# Side-chain swaps in a minibinder for a DUF2314 protein

The target is a DUF2314 domain-containing protein from Paracoccaceae.

Target sequence: MHIRTKGRLAGLAFLAATSLVAEAGPAPQTLAASPYGATLDAALDAAATRAQTSLPIFILHAFDGAGNARQGAEIKVIYQDADGLDRQAWLPAFSLTDGRITTVLPGTTSRTVLARSAIRDWSLTSHDGRLFGAFTTRAALATADHDSRHAMHRLLMENPLPQAM

Starting binder: MAIDLRSLIRRLFEAVKGNPSEIPDELIELPASAKSERVREAYKDLLRAFIRKFRALRREDPDNPEFRDNLAKLERALRRVDR

The two are predicted to dock like this:
Amino acid sequence: MHIRTKGRLAGLAFLAATSLVAEAGPAPQTLAASPYGATLDAALDAAATRAQTSLPIFILHAFDGAGNARQGAEIKVIYQDADGLDRQAWLPAFSLTDGRITTVLPGTTSRTVLARSAIRDWSLTSHDGRLFGAFTTRAALATADHDSRHAMHRLLMENPLPQAM
Amino acid sequence: MAIDLRSLIRRLFEAVKGNPSEIPDELIELPASAKSERVREAYKDLLRAFIRKFRALRREDPDNPEFRDNLAKLERALRRVDR
């Protein structure tokens, strides 16, 4: 896992994970700088950490008995596209194998085991249609205009974590 | 893998927050299919907020084709989902 710009890692990600491993590249695990500046970037990173810390709760709810993602479960992943640029995407198709989340990344044909650091967010659709999780979405609301916040609050559970009733 | 309207609305919000010049067409042009009144009303309100934002952006940069095209697409999407 390598590394290497003003934008991060510093970075990250580890690679898709942590472990510095990918040999040779410059600090690429960075996303393009946000047009909203460093304060929003820090809030998004903190939200991604909350999503990663709560992954065990997501895993309890997100999969069917065969280990495939249920309808309404999604993960936001960071990955490199075919041109080597860092991208993020929400993915609705993934599986749980031996405690690890696997998916077919956009533009690829084989399964990849995702490191926790590659999973930047998750969401689950509740029975009433509102979303649990979506921590990075919630962080972006802090700087959204009033009407956008109002619209999004109608789509989000007040508590981002599913609760036992 | 069918993506429901709530996920599309979340992705649309994130795209506009991130970079309003680069909104993917598929996030704007997909028809609303949600049966929930809450979800449909949230989508319409978000479209109205974004139309207001792009009208302001276009006033400051009136020849920007991306702002003009996104505004037209958002207005079409709102007409499509408005009853």

Every structure and outcome here comes from computational prediction, and none has been measured.

## Trial 1: Ala42Glu and Phe50Met

In the binder's third helix, Ala42 rests against the target's Arg154 and Leu155, while Phe50 grazes its Ser148. Are these swaps predicted to strengthen or weaken binding?

Result: Predicted to weaken it. No reliable complex emerges. Glutamate may be too large and charged to sit beside the target's leucine, though Met50 could share the blame.

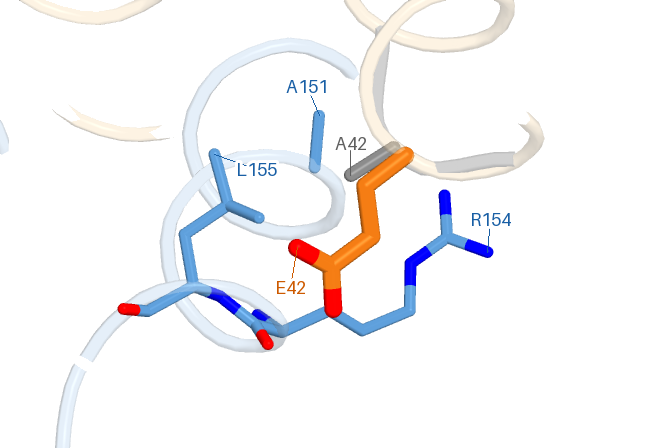
Ala42Glu overlaid on the earlier pose near target Ala151, Arg154 and Leu155, with the old side chain gray, the new one orange and target residues blue. In every panel, a dashed line is a polar contact in that particular model; the text goes by what most predictions agree on, which may be fewer bonds.

## Trial 2: Asp45Gln, Leu46Lys and Arg52Ala

Along the same helix, Asp45 and Arg52 form salt bridges with the target's Arg154 and Asp147, and Leu46 nestles against its Ser148, Ala151 and Met152. Does predicted binding go down?

Result: Yes, it goes down, and the binder's placement becomes uncertain. The swaps remove both bridging charges and put lysine on a largely nonpolar patch, any of which could hurt.

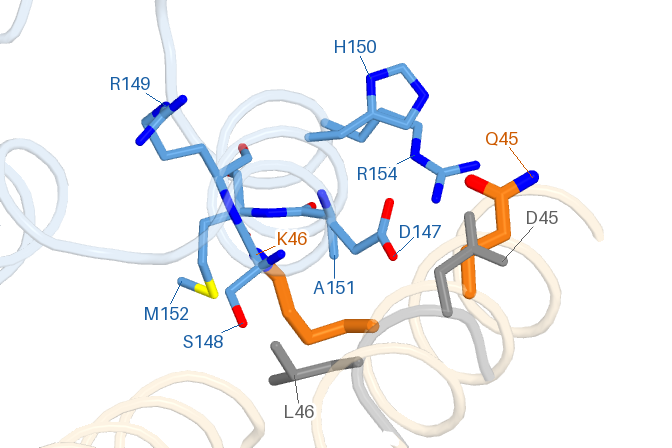
Leu46Lys and Asp45Gln overlaid on the earlier pose near target Ala151, Met152 and Arg154.

## Trial 3: Lys17Gln and Asn19Asp

Lys17, in the binder's first helix, touches the target's Ala140 and hydrogen-bonds to its Thr143. Asn19, in the following loop, has no lasting partner. Is this variant predicted to bind more tightly than the baseline?

Result: Yes, more tightly, and both swaps carry forward. Gln17 gives up the hydrogen bonding and leans on the target's Ala144, while Asp19 stays free. A neutral side chain may suit this uncharged spot, but the contacts don't clearly explain the gain.

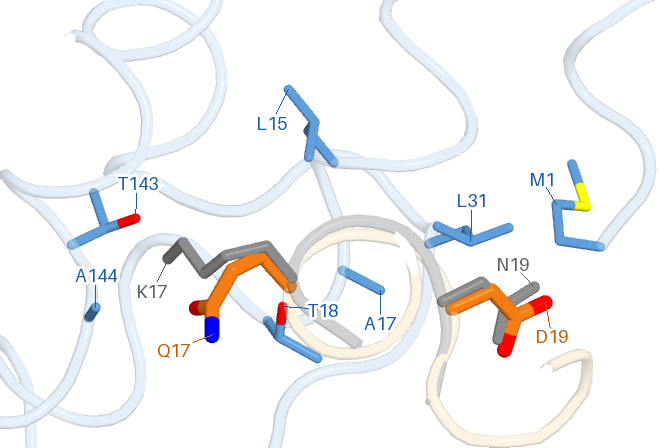
Lys17Gln and Asn19Asp, with the old binder overlaid on the new pose, near target Thr143 and Ala144.

## Trial 4: Ile9Asn, Glu14Gln and Ala15Val

In the first helix, Ile9 touches the target's Leu155 and Ala15 has no regular contact. Glu14 forms a salt bridge with the target's Lys76 and hydrogen-bonds to its Trp90 and Thr137. Should we expect stronger or weaker binding?

Result: Much weaker, with no dependable binding arrangement predicted. Asparagine is a poor partner for leucine, and glutamine cannot form a salt bridge, so there are at least two suspects.

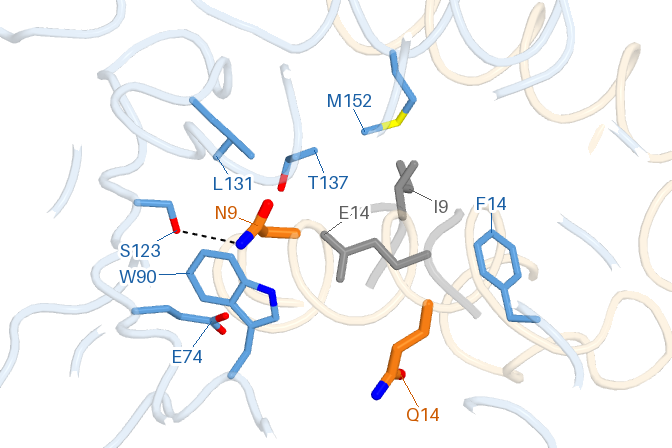
Glu14Gln and Ile9Asn with target Glu74, Trp90, Thr137 and Met152.

## Trial 5: Phe13Met, Pro20Ala and Arg52Gln

The binder's Phe13 fills a mostly hydrophobic patch formed by the target's Thr137, Ala140, Leu141, Ala144 and Met152. Loop residue Pro20 has no steady partner, and Arg52 pairs with the target's Asp147. Does modelled binding drop?

Result: Yes, sharply. The binder docks differently, with Met13 on the target's Ala151 and Gln52 on its Leu131. Losing the ring may remove an anchor that sets the orientation.

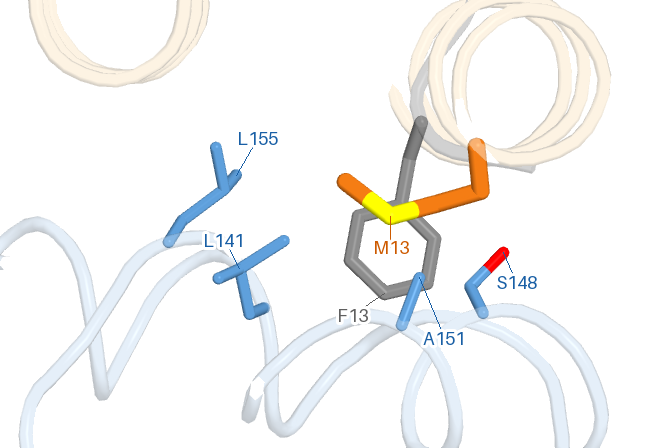
Phe13Met, with the old binder overlaid on the new pose, near target Leu141, Ala151 and Leu155.

## Trial 6: Asp19Leu, Arg38Asp and Ala49Ile

Asp19 has no lasting contact. In the third helix, Arg38 lies against the target's Arg130 despite their matching charges, and Ala49 touches its Asp147. Is binding predicted to be tighter than the baseline's?

Result: No, far less tight, and the docking is unreliable. Aspartate looks like a natural partner for the target's arginine, but any benefit may be swamped by isoleucine crowding its Asp147.

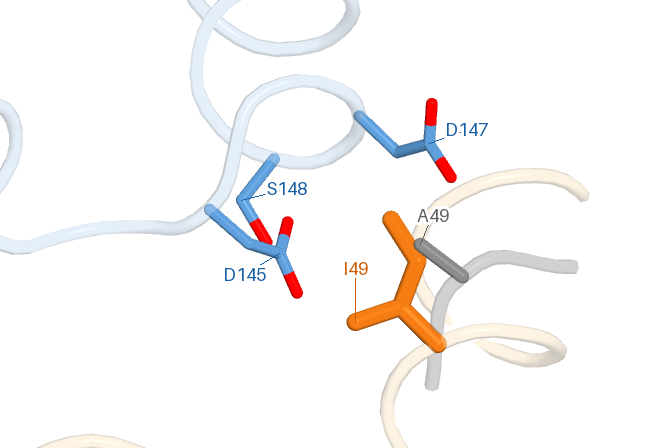
Ala49Ile with target Asp145, Asp147 and Ser148.

## Trial 7: Ile9Leu and Leu57Met

Ile9 meets the target's Leu155, while Leu57, in the third helix, stays off the interface. Do these conservative swaps strengthen or weaken predicted binding?

Result: They weaken it. Leu9 keeps the same partner, but the binder moves, and its Leu46 and Ala49 lose the target's Met152 and Asp147. Some contacts form elsewhere. Shape may matter at position 9 as well as hydrophobicity.

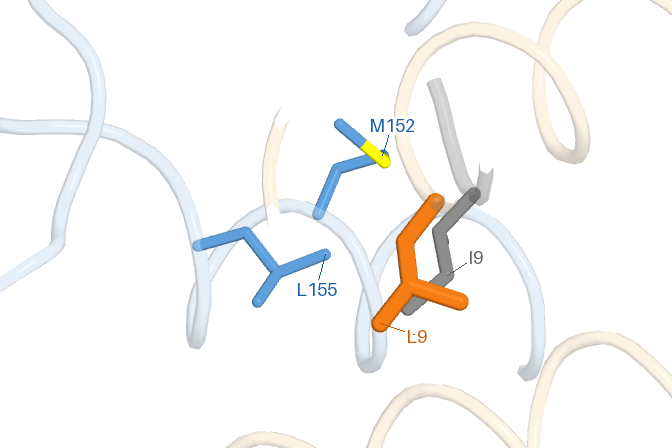
Ile9Leu with target Met152 and Leu155.

## Trial 8: Glu14Met, Gln17Leu and Leu46Ala

Glu14 links the target's Lys76, Trp90 and Thr137, Gln17 touches its Ala144, and Leu46 covers its Ser148, Ala151 and Met152. Is binding expected to fall?

Result: Yes, steeply, with no trustworthy placement. Methionine cannot reproduce glutamate's polar network, and alanine probably leaves a gap where leucine sat.

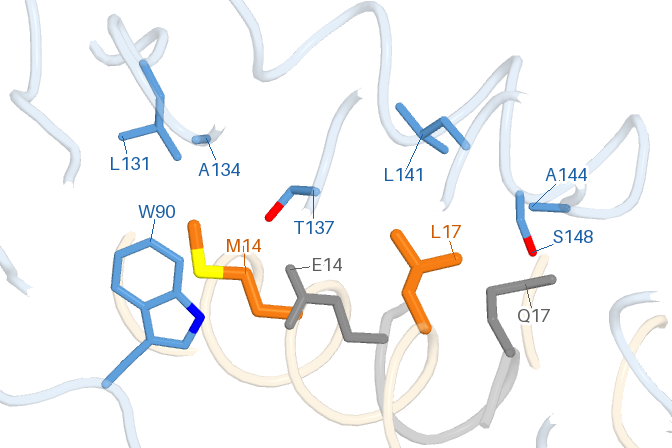
Glu14Met and Gln17Leu with target Trp90, Thr137, Leu141 and Ala144.

## Trial 9: Glu41Arg, Arg52Lys and Arg58Ala

In the third helix, Glu41's backbone hydrogen-bonds to the target's Arg154, Arg52 pairs with its Asp147, and Arg58 has no steady partner. Does the prediction show tighter binding than the baseline's?

Result: Yes, far tighter, and all three swaps join the baseline. Arg41 lies against the target's Arg154, and Lys52 keeps the salt bridge. The binder resettles, adding contacts from its Ile9, Gln17 and Asp45 to the target's Met152, Ala140 and Ala151, respectively, while giving up a hydrogen bond from its Arg6. Arginines can stack despite their charges, and better overall packing may outweigh the repulsion.

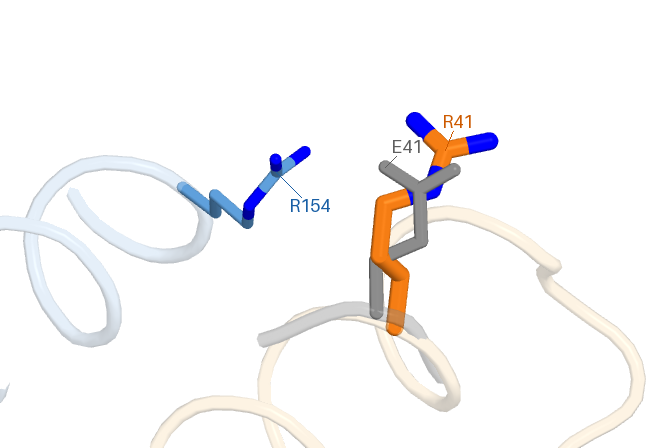
Glu41Arg beside target Arg154.

## Trial 10: Ser7Phe and Phe13Met

In the first helix, Ser7 hydrogen-bonds to the target's Glu74, and Phe13 occupies the hydrophobic patch. Is this pair predicted to strengthen or weaken binding?

Result: Predicted to weaken it. The binder slides, and Phe7 touches the target's Gly72 and Glu74 without the hydrogen bond. Met13 reaches the target's Thr137, Leu141 and Met152 but misses its Ala140 and Ala144, suggesting that a flexible chain covers less than the ring.

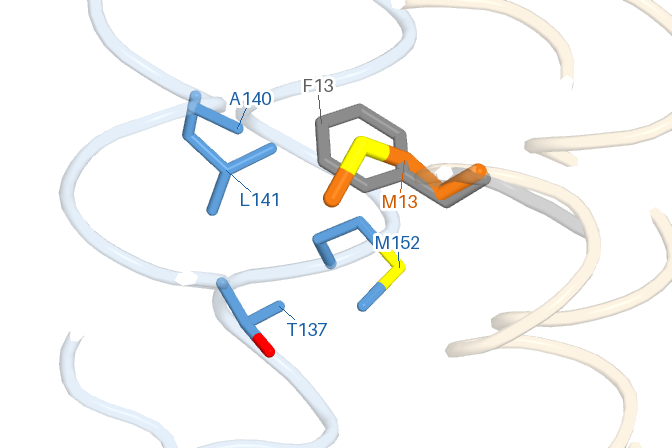
Phe13Met, with the old binder overlaid on the new pose, near target Thr137, Ala140, Leu141 and Met152.

## Trial 11: Phe13Tyr and Asp45Asn

Phe13 sits in its patch, while Asp45 touches the target's Ala151 and pairs with its Arg154. Does computed binding go down?

Result: Yes, a long way, and no convincing complex forms. Tyrosine may bury a hydroxyl among nonpolar groups, and asparagine lacks the charge for the salt bridge.

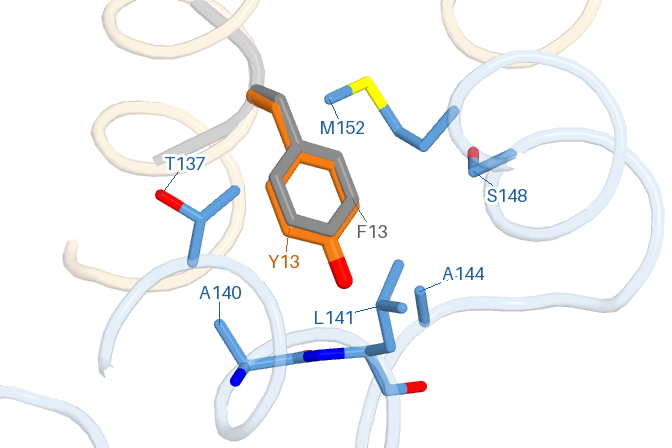
Phe13Tyr overlaid on the earlier pose near target Ala140, Leu141, Ala144 and Met152.

## Trial 12: Phe13His and Leu46Phe

Phe13 and Leu46 reach the target's Met152 from different binder helices. Is this variant expected to bind more tightly than the baseline?

Result: No, much less tightly, and its position is uncertain. Histidine is smaller and more polar than phenylalanine, while a ring at 46 may overfill the space.

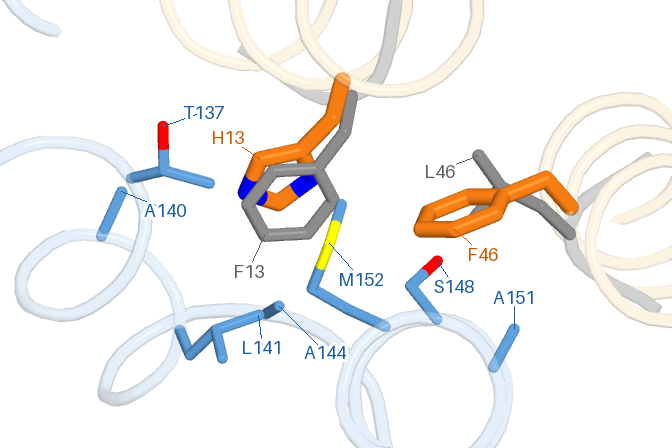
Phe13His and Leu46Phe with target Leu141, Ser148, Ala151 and Met152.

## Trial 13: Arg6Lys, Arg10Ile and Ala49Leu

In the first helix, Arg6 touches the target's Thr125 and Gly129. Arg10 forms a salt bridge with the target's Glu74, hydrogen-bonds to its Ser123 and lies against its Trp90 and Thr137. Ala49 meets the target's Asp147. Will predicted binding strengthen or weaken?

Result: It weakens greatly. The binder repositions, with Lys6 against the target's Gly129, Leu131 and Leu155, and Leu49 out of contact. Ile10 touches the target's Leu131 and Thr137 but cannot make arginine's polar links, a likely cause of the loss.

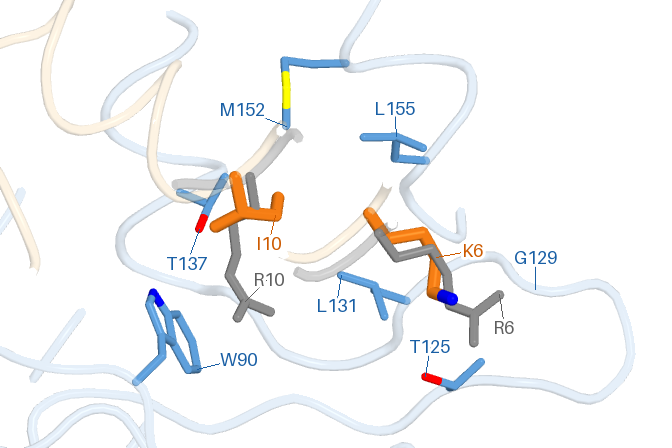
Arg10Ile and Arg6Lys with target Trp90, Gly129, Leu131 and Thr137.

## Trial 14: Arg38Phe, Asp45Glu and Leu46Ile

Arg38 touches the target's Arg130 and Arg154, Asp45 pairs with that same Arg154, and Leu46 covers the target's Ser148, Ala151 and Met152. Does predicted binding decline?

Result: Yes, heavily. Glu45 keeps the salt bridge, but Phe38 loses the target's Arg130 and Ile46 its Ser148. The binder's Arg41 and Ala42 also leave the target's Arg154, suggesting that the third helix sits less snugly.

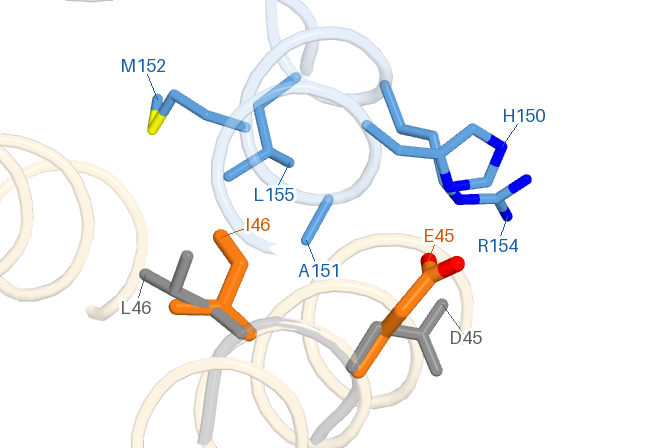
Leu46Ile and Asp45Glu, with the old binder overlaid on the new pose, near target Ala151, Met152 and Arg154.

## Trial 15: Glu14Asp, Asp19Gly and Leu46Ile

Glu14 bonds with the target's Lys76, Trp90 and Thr137, Asp19 has no regular partner, and Leu46 rests by the target's Met152. Is modelled binding tighter than the baseline's?

Result: No, it is far weaker. Ile46 keeps leucine's partners, and Gly19 brushes the target's Pro35 and Tyr36. Asp14 retains the hydrogen bonds but loses the salt bridge, probably because it is too short.

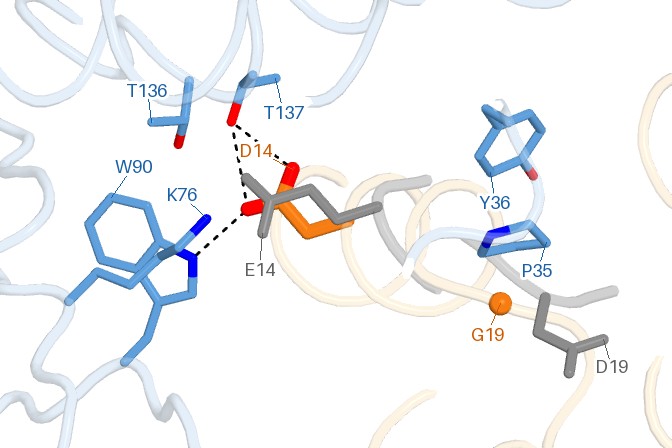
Glu14Asp and Asp19Gly with target Tyr36, Lys76, Trp90 and Thr137.

## Trial 16: Glu14Leu and Ala42Ser

Glu14 pairs with the target's Lys76, and Ala42 tucks against its Arg154 and Leu155. Is stronger or weaker binding predicted?

Result: Much weaker, with no reliable docking. The swaps put a nonpolar group at a polar site and a hydroxyl beside a leucine, both plausible mismatches.

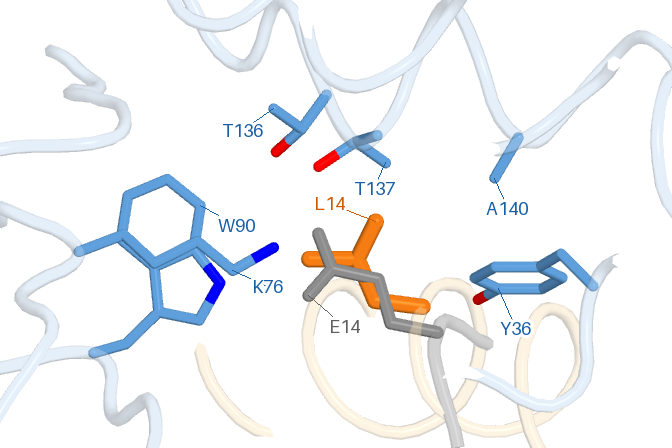
Glu14Leu overlaid on the earlier pose near target Lys76, Trp90 and Thr137.

## Trial 17: Glu14Ile and Arg38Tyr

Glu14 holds its polar network, and Arg38 lies along the target's Arg130 and Arg154. Is binding predicted to go down?

Result: Yes, severely, leaving the complex in doubt. Tyrosine could stack on arginine in principle, but isoleucine offers the target's Lys76 neither charge nor hydrogen bonding.

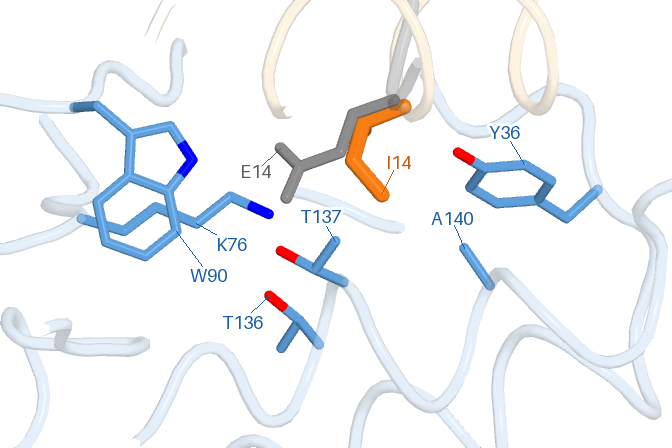
Glu14Ile overlaid on the earlier pose near target Lys76, Trp90 and Thr137.

## Trial 18: Gly18Ala and Asp45Glu

Gly18, ending the first helix, skims the target's Tyr36. Asp45 touches the target's Ala151 and pairs with its Arg154. Is this variant predicted to bind more tightly than the baseline?

Result: Yes, more tightly, and both swaps are kept. The longer Glu45 preserves those contacts and adds a hydrogen bond to the target's His150. Ala18 has no steady partner but may stabilize the helix. The binder's Arg6 regains its hydrogen bond to the target's Gly129, while Lys52 loses its salt bridge. Glu45 also appeared in trial 14, so that loss probably came from its companion swaps.

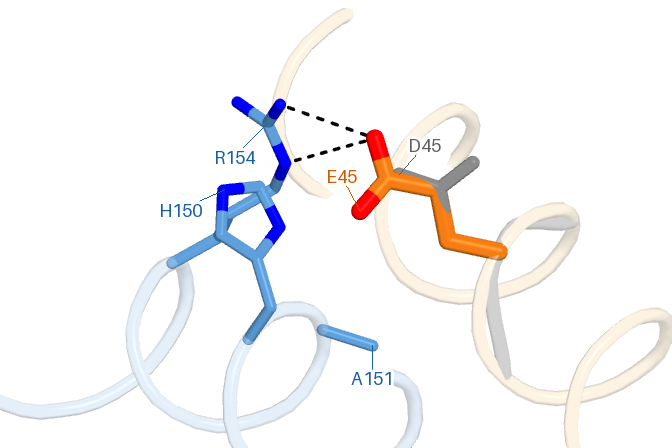
Asp45Glu, with the old binder overlaid on the new pose, near target His150, Ala151 and Arg154.

## The resulting design

The best design carries Lys17Gln, Gly18Ala, Asn19Asp, Glu41Arg, Asp45Glu, Arg52Lys and Arg58Ala. It is predicted to bind far better than the start, with a confidently modelled interface.

Final binder: MAIDLRSLIRRLFEAVQADPSEIPDELIELPASAKSERVRRAYKELLRAFIKKFRALAREDPDNPEFRDNLAKLERALRRVDR

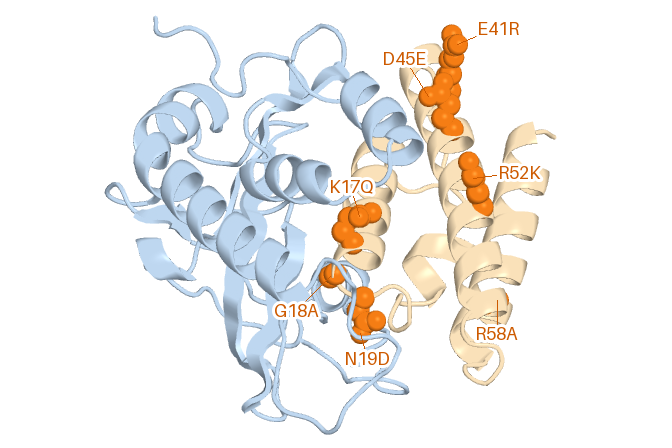
The final complex, with the target pale blue, the binder pale orange and the changed side chains as orange spheres.

## What this target wants

No swap was tried alone, so these preferences are inferences. The predictions favor a hydrophobic center, with the binder's Phe13 on the patch around the target's Leu141 and Met152, flanked by binder Ile9 and Leu46. Every variant replacing one of these fared worse, even with similar side chains.

Beside that center, they favor long charged residues: binder Arg10 and Arg11 facing the target's Glu74, and binder Glu14 reaching its Lys76, Trp90 and Thr137. Arg11 was never varied, but shortening or neutralizing position 14 always accompanied a large predicted loss. Neutral glutamine appears to suit binder position 17.

On the binder's third helix, the predictions favor an acid at 45, with glutamate reaching the target's His150 as well as its Arg154, and small alanines at 42 and 49. Arginines at 38 and 41 fit despite neighboring positive charges, and the salt bridge from 52 appears dispensable. The changes to avoid are polar groups in the hydrophobic center, nonpolar replacements in the charged network, and extra bulk where the third helix lies close to the target.